# Design review: a two-helix minibinder against a DUF5069 domain-containing protein

The target is a DUF5069 domain-containing protein from Verrucomicrobiota.

Target sequence: MRHLGSKGSWCRVEALVPRVQCWLQVALTEFLPGFNYKYMSEIIYPRSPRETMSGWVYLPRFVDKIRLHLAGKLPPDYQHNFTKGFDGSWLQAAGVTAEQMIEVVKNSVTDGQVADWVAKNIKKSDAEKTAFRDFVLKRGTEGGEITERLNMRKKESGLEHRNDITTFVDYIDADEKRI

Starting binder: SQREYDQRELEYYQAILHRLIRRLLRALDRVEAAGTASEEQEREIAKLQALIMHAIAEIQYYQERLAQ

Folding the sequences together gives this model.
Amino acid sequence: MRHLGSKGSWCRVEALVPRVQCWLQVALTEFLPGFNYKYMSEIIYPRSPRETMSGWVYLPRFVDKIRLHLAGKLPPDYQHNFTKGFDGSWLQAAGVTAEQMIEVVKNSVTDGQVADWVAKNIKKSDAEKTAFRDFVLKRGTEGGEITERLNMRKKESGLEHRNDITTFVDYIDADEKRI
Amino acid sequence: SQREYDQRELEYYQAILHRLIRRLLRALDRVEAAGTASEEQEREIAKLQALIMHAIAEIQYYQERLAQ
Repeated sequence: MRHLGSKGSWCRVEALVPRVQCWLQVALTEFLPGFNYKYMSEIIYPRSPRETMSGWVYLPRFVDKIRLHLAGKLPPDYQHNFTKGFDGSWLQAAGVTAEQMIEVVKNSVTDGQVADWVAKNIKKSDAEKTAFRDFVLKRGTEGGEITERLNMRKKESGLEHRNDITTFVDYIDADEKRI
Repeated sequence: SQREYDQRELEYYQAILHRLIRRLLRALDRVEAAGTASEEQEREIAKLQALIMHAIAEIQYYQERLAQ
């Protein structure tokens, strides 16, 4: 298995990039037939977790995820986490179910329509929204298992040398090439 | 149940595999844009390849358990 493509027997391309691309295709075909990854070069990313809508940090990103989900264009790894993690944290903080928010976005054309619904129907104080903002923007700095998970994600992505990545929000922005 | 646990583990490693592949493709894009790869970039690519093979092995393990 580890010599797969390493000897070039399957992938007779001398240049690094085409050789690794060929290796990837061969490995997936051999070991996980039917696994589709080719659309990944055309991934549409949701907005940064730092963006704000109706006083809620993160909300624009969740709205984008919902739109991509409804269009069938949310990548599989994003689909796996859809409505979980920060999505779920916002739903809990706002007192809204995933099904309810999906329906709101489905029946809206513009961000303004979504923002208006949120402002009208979610009765949370500025203090509560600030608490949620602080939670999101500081996630990963808590120490323990959460910080260890962030460090693991950084290591997996070759970002362990980036001392400017101290939160999951930083990590997401770096991983999606915004920083 | 054990079957529910195995299904959750399968889905976890499938998501991990997708993330690893995305990171590999982006690392390759950076090398292609630069026209060359540094030793550090080559090590990153090799590490991602190893992690991908591990994730594939985990997926196969849980697929086999769920097939019985």

Every structure and every outcome below was computed by a prediction model, and none has been tested at the bench.

## 1. Y12R/R26D

The starting design served as the parent sequence. Both substitutions fell on the binder's helix 1. Tyr12 had no steady contact with the target. Arg26 hydrogen-bonded to the target's Tyr45 and to the backbone of its Asp175, but sat close to the like-charged Lys177.

The mutant was predicted to bind about as tightly as its parent, so the starting design stayed in place. Asp26 now formed a salt bridge with the target's Lys177, while Arg12 only grazed His80. The new charge pairing may have roughly offset the lost hydrogen bonds.

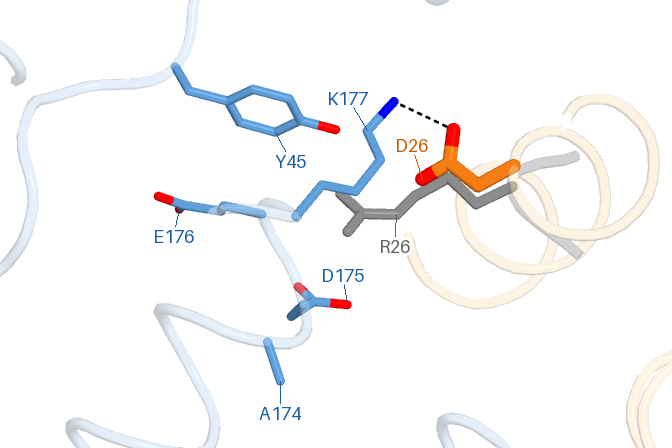
Binder substitution R26D beside the target's Tyr45, Asp175 and Lys177, with the old side chain in gray, the new one in orange and target residues in blue. Throughout, dashed lines are the polar contacts of just the one model drawn; the text counts only contacts that most of the models share.

## 2. R23Y/L28K

Arg23, on helix 1, packed on the target's Ser157 and paired with the negative charge of Asp175. Leu28, further along the helix, lay against the target's Val17 and Val20.

This mutant was predicted to bind far more weakly, and the parent sequence was kept. The model found no placement it trusted, so new contacts cannot be read. Tyrosine carries no charge to offer Asp175, and lysine puts one beside two valines; either could have hurt.

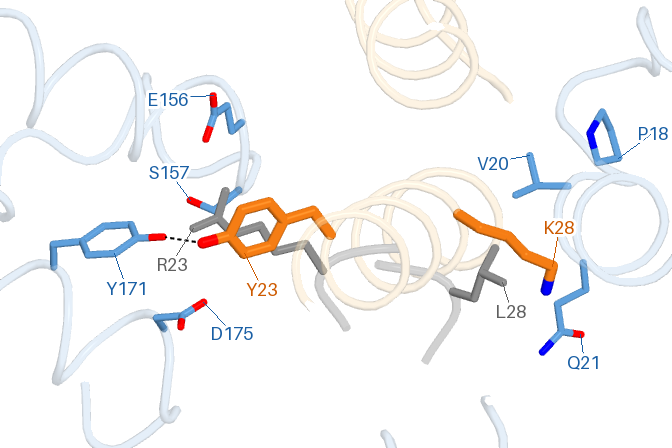
Binder substitutions R23Y and L28K near the target's Val20, Ser157 and Asp175.

## 3. E11P/E32W/E42K

Glu11 and Glu42, on helices 1 and 2, merely brushed the target's His80 and Leu16 respectively. Glu32, late in helix 1, packed on Val17.

In silico, the mutant underperformed by a wide margin and was dropped. Its pose was too uncertain to interpret. Proline is a known helix breaker, so E11P is a plausible culprit, though the three substitutions were never separated.

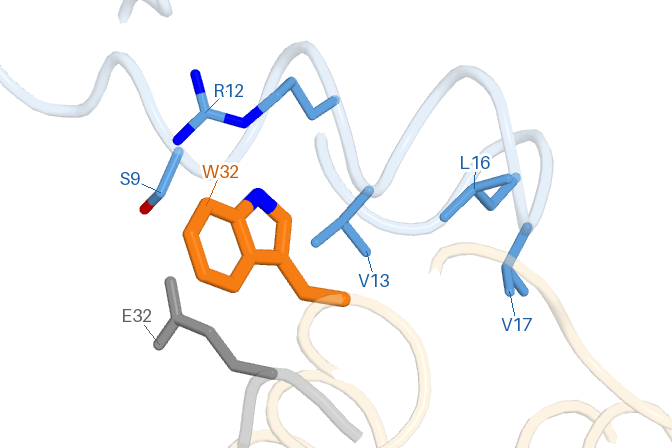
Binder substitution E32W near the target's Leu16 and Val17.

## 4. Y12R/R23K/L25H

Y12R returned, joined by two helix 1 neighbors. Arg23 still held the target's Asp175, and Leu25 made only slight contact with Leu24, Tyr37 and Met40.

The mutant outperformed the starting design and became the parent sequence. Lys23 kept the salt bridge to Asp175, His25 packed on the target's Leu24 and Tyr39, and Arg12 paired with Glu156. Nearby, the binder's Asp29 gained a hydrogen bond to Tyr39. The added charge pair at Glu156 may have helped, but the gain belongs to the trio.

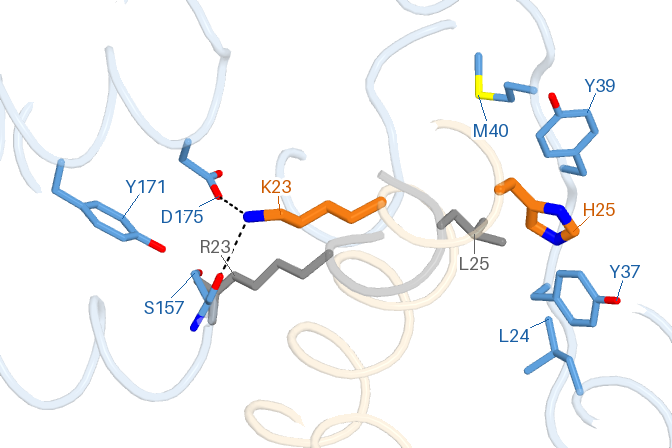
Binder substitutions R23K and L25H near the target's Leu24, Tyr39 and Asp175.

## 5. A15Y/L17F/R22Y

These three sat on helix 1. Ala15 packed on the target's Asp77 and His80, and Leu17 on Phe35. Arg22 lay against Ile43 and Tyr78 while forming a salt bridge with Asp77.

A much weaker interaction was predicted, and the parent sequence stood. No reliable pose emerged. Losing the positive charge opposite Asp77 probably mattered, although the two bulkier side chains could also have contributed.

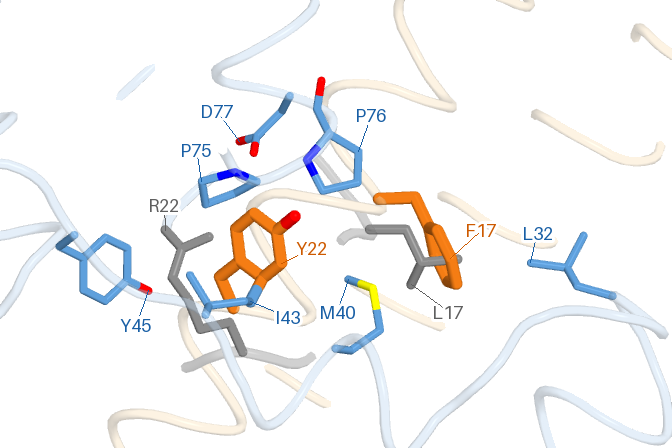
Binder substitutions L17F and R22Y near the target's Ile43, Tyr45 and Asp77.

## 6. I45K/M53V

The changes moved to helix 2. Ile45 packed on the target's Val20, and Met53 on Trp23 and Phe31.

Predicted binding fell sharply, so neither substitution was carried forward. Here the pose was readable: Lys45 still touched Val20, but Val53 reached Leu4 and Trp23 and no longer Phe31. The binder's Ile56 lost Phe31 too. Valine is smaller than methionine, which may explain some of the lost packing.

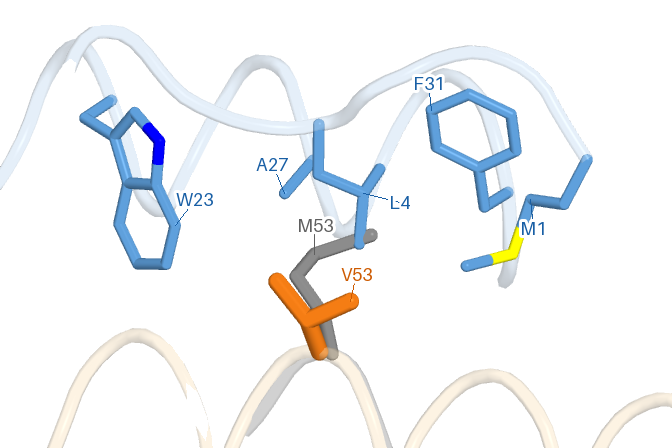
Binder substitution M53V near the target's Leu4, Trp23 and Phe31.

## 7. L24R/L28Q/I56V

Leu24 and Leu28, on helix 1, packed on the target's Val20, with Leu28 also touching Val17. Ile56, on helix 2, covered Phe31 and Leu32.

The mutant fared far worse in silico, leaving the parent sequence unchanged. Its contacts could not be read with confidence. Arginine and glutamine are polar replacements for leucines facing valines, a likely mismatch, but I56V cannot be cleared of blame.

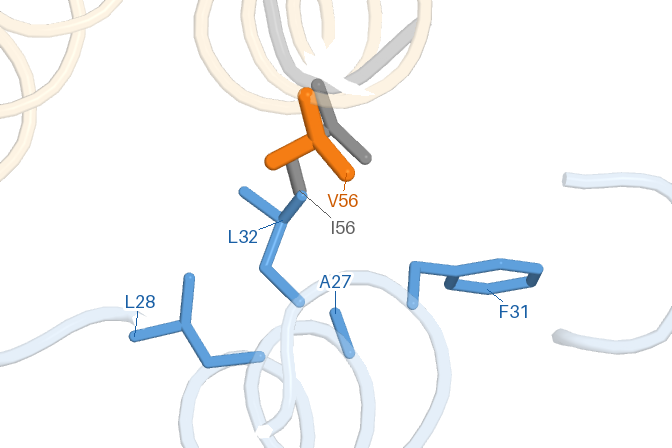
Binder substitution I56V, laid onto the earlier design's pose, near the target's Phe31 and Leu32.

## 8. H25N/A27L/K47R

His25 packed on the target's Leu24 and Tyr39. Ala27, also on helix 1, had no steady contact. Lys47, on helix 2, packed on Gly158 and paired with Glu160.

This mutant was predicted to bind more weakly, and the parent sequence was retained. Asn25 kept Tyr39 but not Leu24, Leu27 still found no steady partner, and Arg47 lost its contacts. The binder's Lys23 and Glu44 also lost salt bridges, to Asp175 and Lys177. Fewer charge pairs may account for part of the decline.

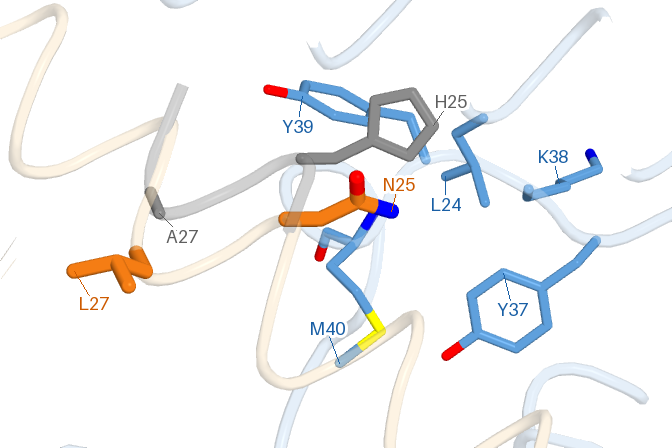
Binder substitutions H25N and A27L near the target's Leu24, Tyr37 and Tyr39.

## 9. E42Y/I56F

Glu42, near the start of helix 2, just reached the target's Leu16. Ile56 packed on Phe31 and Leu32.

The predicted loss was large, and the parent sequence remained. With no dependable pose, the contacts offer no explanation. Phenylalanine is as greasy as the position seems to need but bulkier than isoleucine, so size may have been the difficulty.

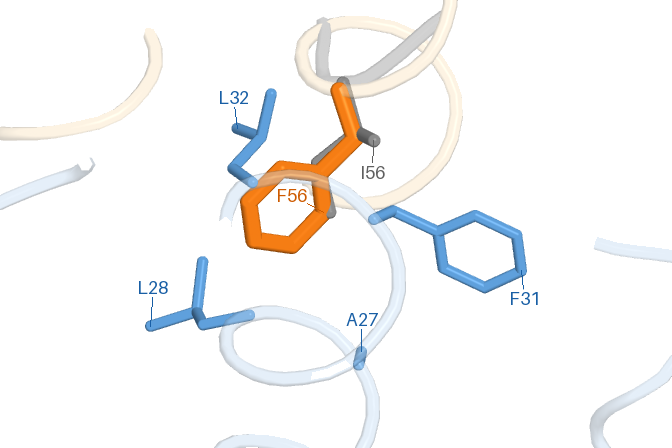
Binder substitution I56F, laid onto the earlier design's pose, near the target's Phe31 and Leu32.

## 10. H18N/R19K/R26D

His18 packed on the target's Phe35, Tyr37 and Pro76. Arg19 paired with Asp77 and Asp175. Arg26 now only skimmed Ile43 and Tyr45. All three lie on helix 1.

The mutant was predicted to bind more tightly and became the new parent sequence. Asn18 kept only Pro76, while Lys19 held its salt bridge to Asp175 and added a hydrogen bond to Tyr171. Asp26 hydrogen-bonded to Tyr45. Lysine preserved the positive charge facing Asp175, which probably helped position 19 tolerate the swap; the gain itself cannot be divided.

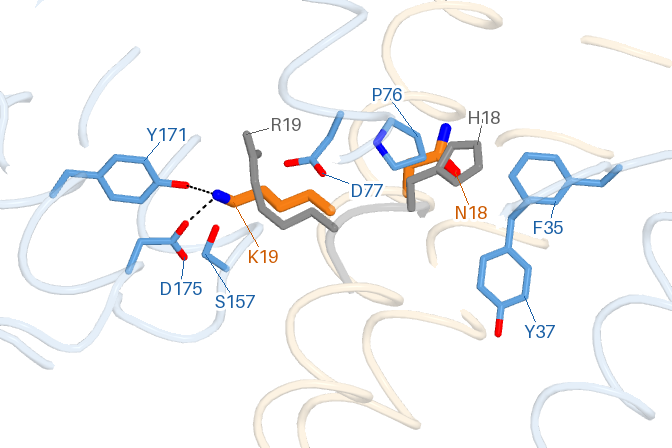
Binder substitutions H18N and R19K near the target's Pro76, Asp77, Tyr171 and Asp175.

## 11. E11D/L51V/I56Y

Glu11 lightly touched the target's His80. On helix 2, Leu51 skimmed the stretch from Lys155 to Gly158, and Ile56 packed on Phe31 and Leu32.

In silico, this mutant fell far short of its parent and was discarded. The pose was not trustworthy. Tyrosine brings both bulk and a polar hydroxyl to a greasy patch, a possible reason for the drop, though two other substitutions came with it.

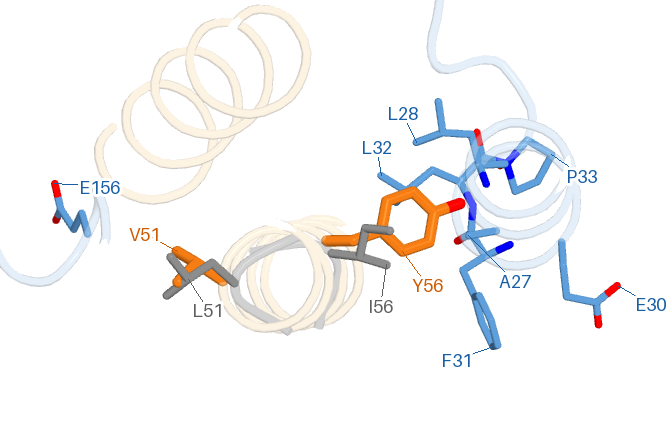
Binder substitutions L51V and I56Y, laid onto the earlier design's pose, near the target's Phe31, Leu32 and Glu156.

## 12. H25F/I59W

His25 packed on the target's Tyr37 and Tyr39, and Ile59, on helix 2, on Leu32.

Much weaker binding was predicted, so the parent sequence held. Yet Phe25 kept both tyrosines and added Leu24, while Trp59 kept Leu32 and added Phe35. Some packing by the binder's Ile21, Arg30 and Ile52 disappeared, but the contacts do not clearly explain so large a fall.

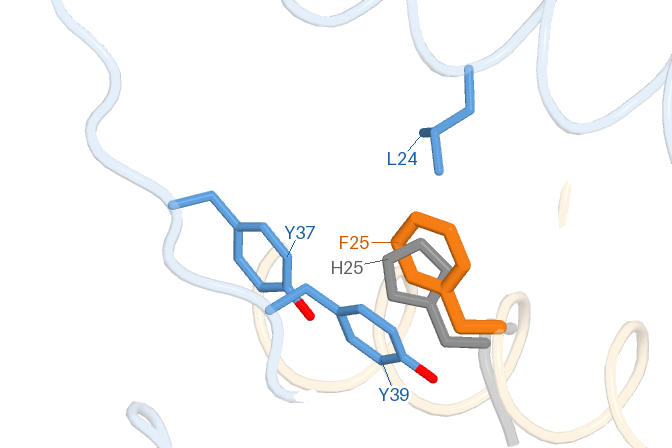
Binder substitution H25F near the target's Leu24, Tyr37 and Tyr39.

## 13. K23H/I45Y

Lys23 formed a salt bridge with the target's Asp175, and Ile45 packed on Val20.

The mutant underperformed badly in silico, and neither substitution was kept. His23 packed on Ser157 and hydrogen-bonded to Asp175, but the salt bridge was gone. Tyr45 barely met Leu16 and lost Val20. Histidine is less reliably charged than lysine, which may have weakened the pairing.

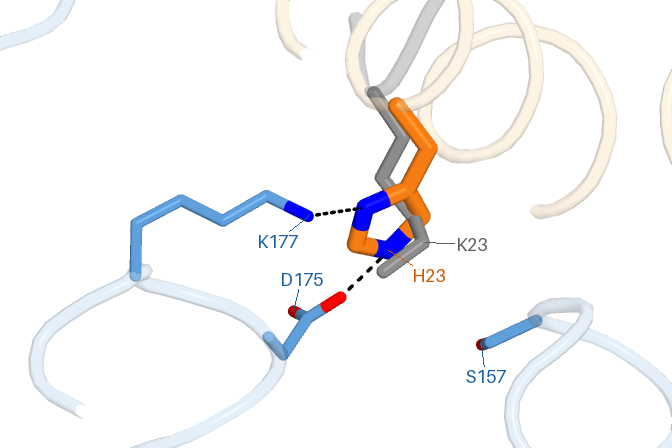
Binder substitution K23H near the target's Ser157 and Asp175.

## 14. I16L/Q63R

Ile16, on helix 1, packed on the target's Glu156. Gln63, near the end of helix 2, scarcely touched Leu32.

Predicted binding improved, and this mutant became the parent sequence. Leu16 kept its contact with Glu156, and Arg63 lightly touched Leu32, Pro33 and Phe35. Elsewhere, some contacts appeared and others vanished. These modest shifts do not plainly explain the gain.

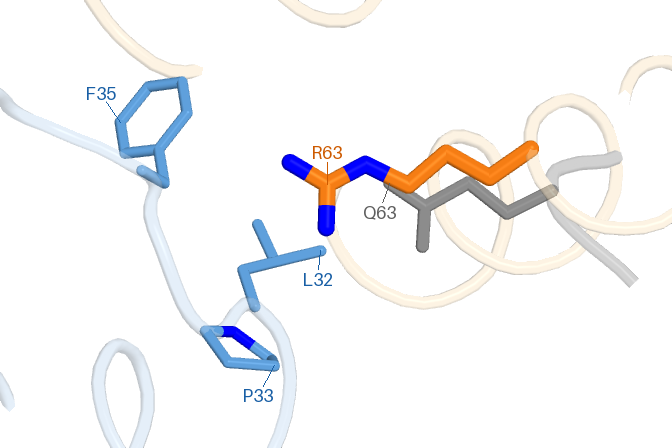
Binder substitution Q63R near the target's Leu32, Pro33 and Phe35.

## 15. L28W/Q49V

Leu28 packed on the target's Val17 and Val20, and Gln49, on helix 2, on Val20 and Trp23.

The mutant was predicted to bind far more weakly, so the parent sequence was unchanged. No confident placement was available to show why. Tryptophan is much larger than leucine and may not have fitted against the valines.

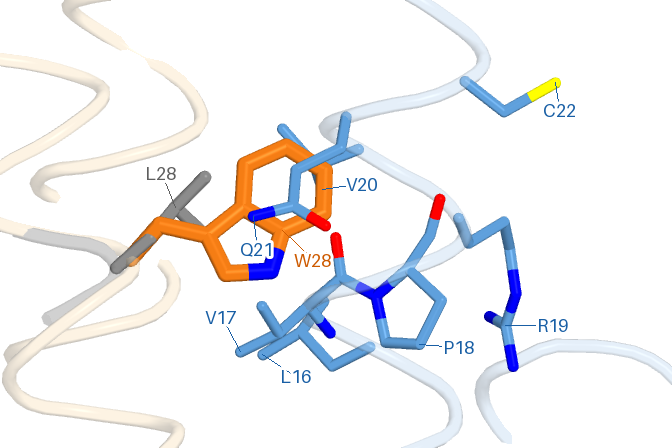
Binder substitution L28W, laid onto the earlier design's pose, near the target's Val17 and Val20.

The best design overall was therefore the mutant from trial 14, predicted to bind far more tightly than the starting design.

Final binder: SQREYDQRELERYQALLNKLIRKLHDALDRVEAAGTASEEQEREIAKLQALIMHAIAEIQYYRERLAQ

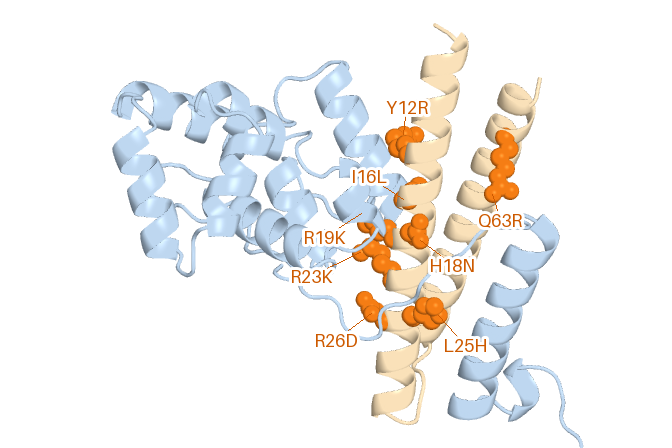
The whole final complex, with the target in pale blue, the binder in pale orange and the side chains that differ from the start as orange spheres.

## What this target wants from a binder

The predictions favor a greasy seam between the two helices and the target's Val17, Val20, Trp23, Phe31 and Leu32. Leu24, Leu28, Ile45, Met53, Ile56 and Ile59 of the binder supplied it. Every substitution tried at these positions belonged to a mutant that fared far worse, including larger, smaller and polar replacements at 56 and 28. Since each came with others, no single change is proven harmful, but keeping the original residues is the favored course.

Beside that seam, the predictions favor positive charge facing the target's acids: Lys19 and Lys23 toward Asp175, Arg22 toward Asp77, Arg12 toward Glu156 and Lys47 toward Glu160. At position 23, arginine and lysine both held the salt bridge, while tyrosine and histidine appeared only in much weaker mutants.

Around the target's Tyr37, Tyr39 and Tyr45, the best design used His25, Asp29 and Arg22. Asparagine and phenylalanine at 25 both appeared in losing mutants. Asp26 was tolerated once and part of a gain once, so its own value remains open.

What the predictions advise against is uncharged side chains at the salt-bridge positions, polar or oversized ones in the seam, and proline within helix 1, with the caution that these warnings rest on combined substitutions.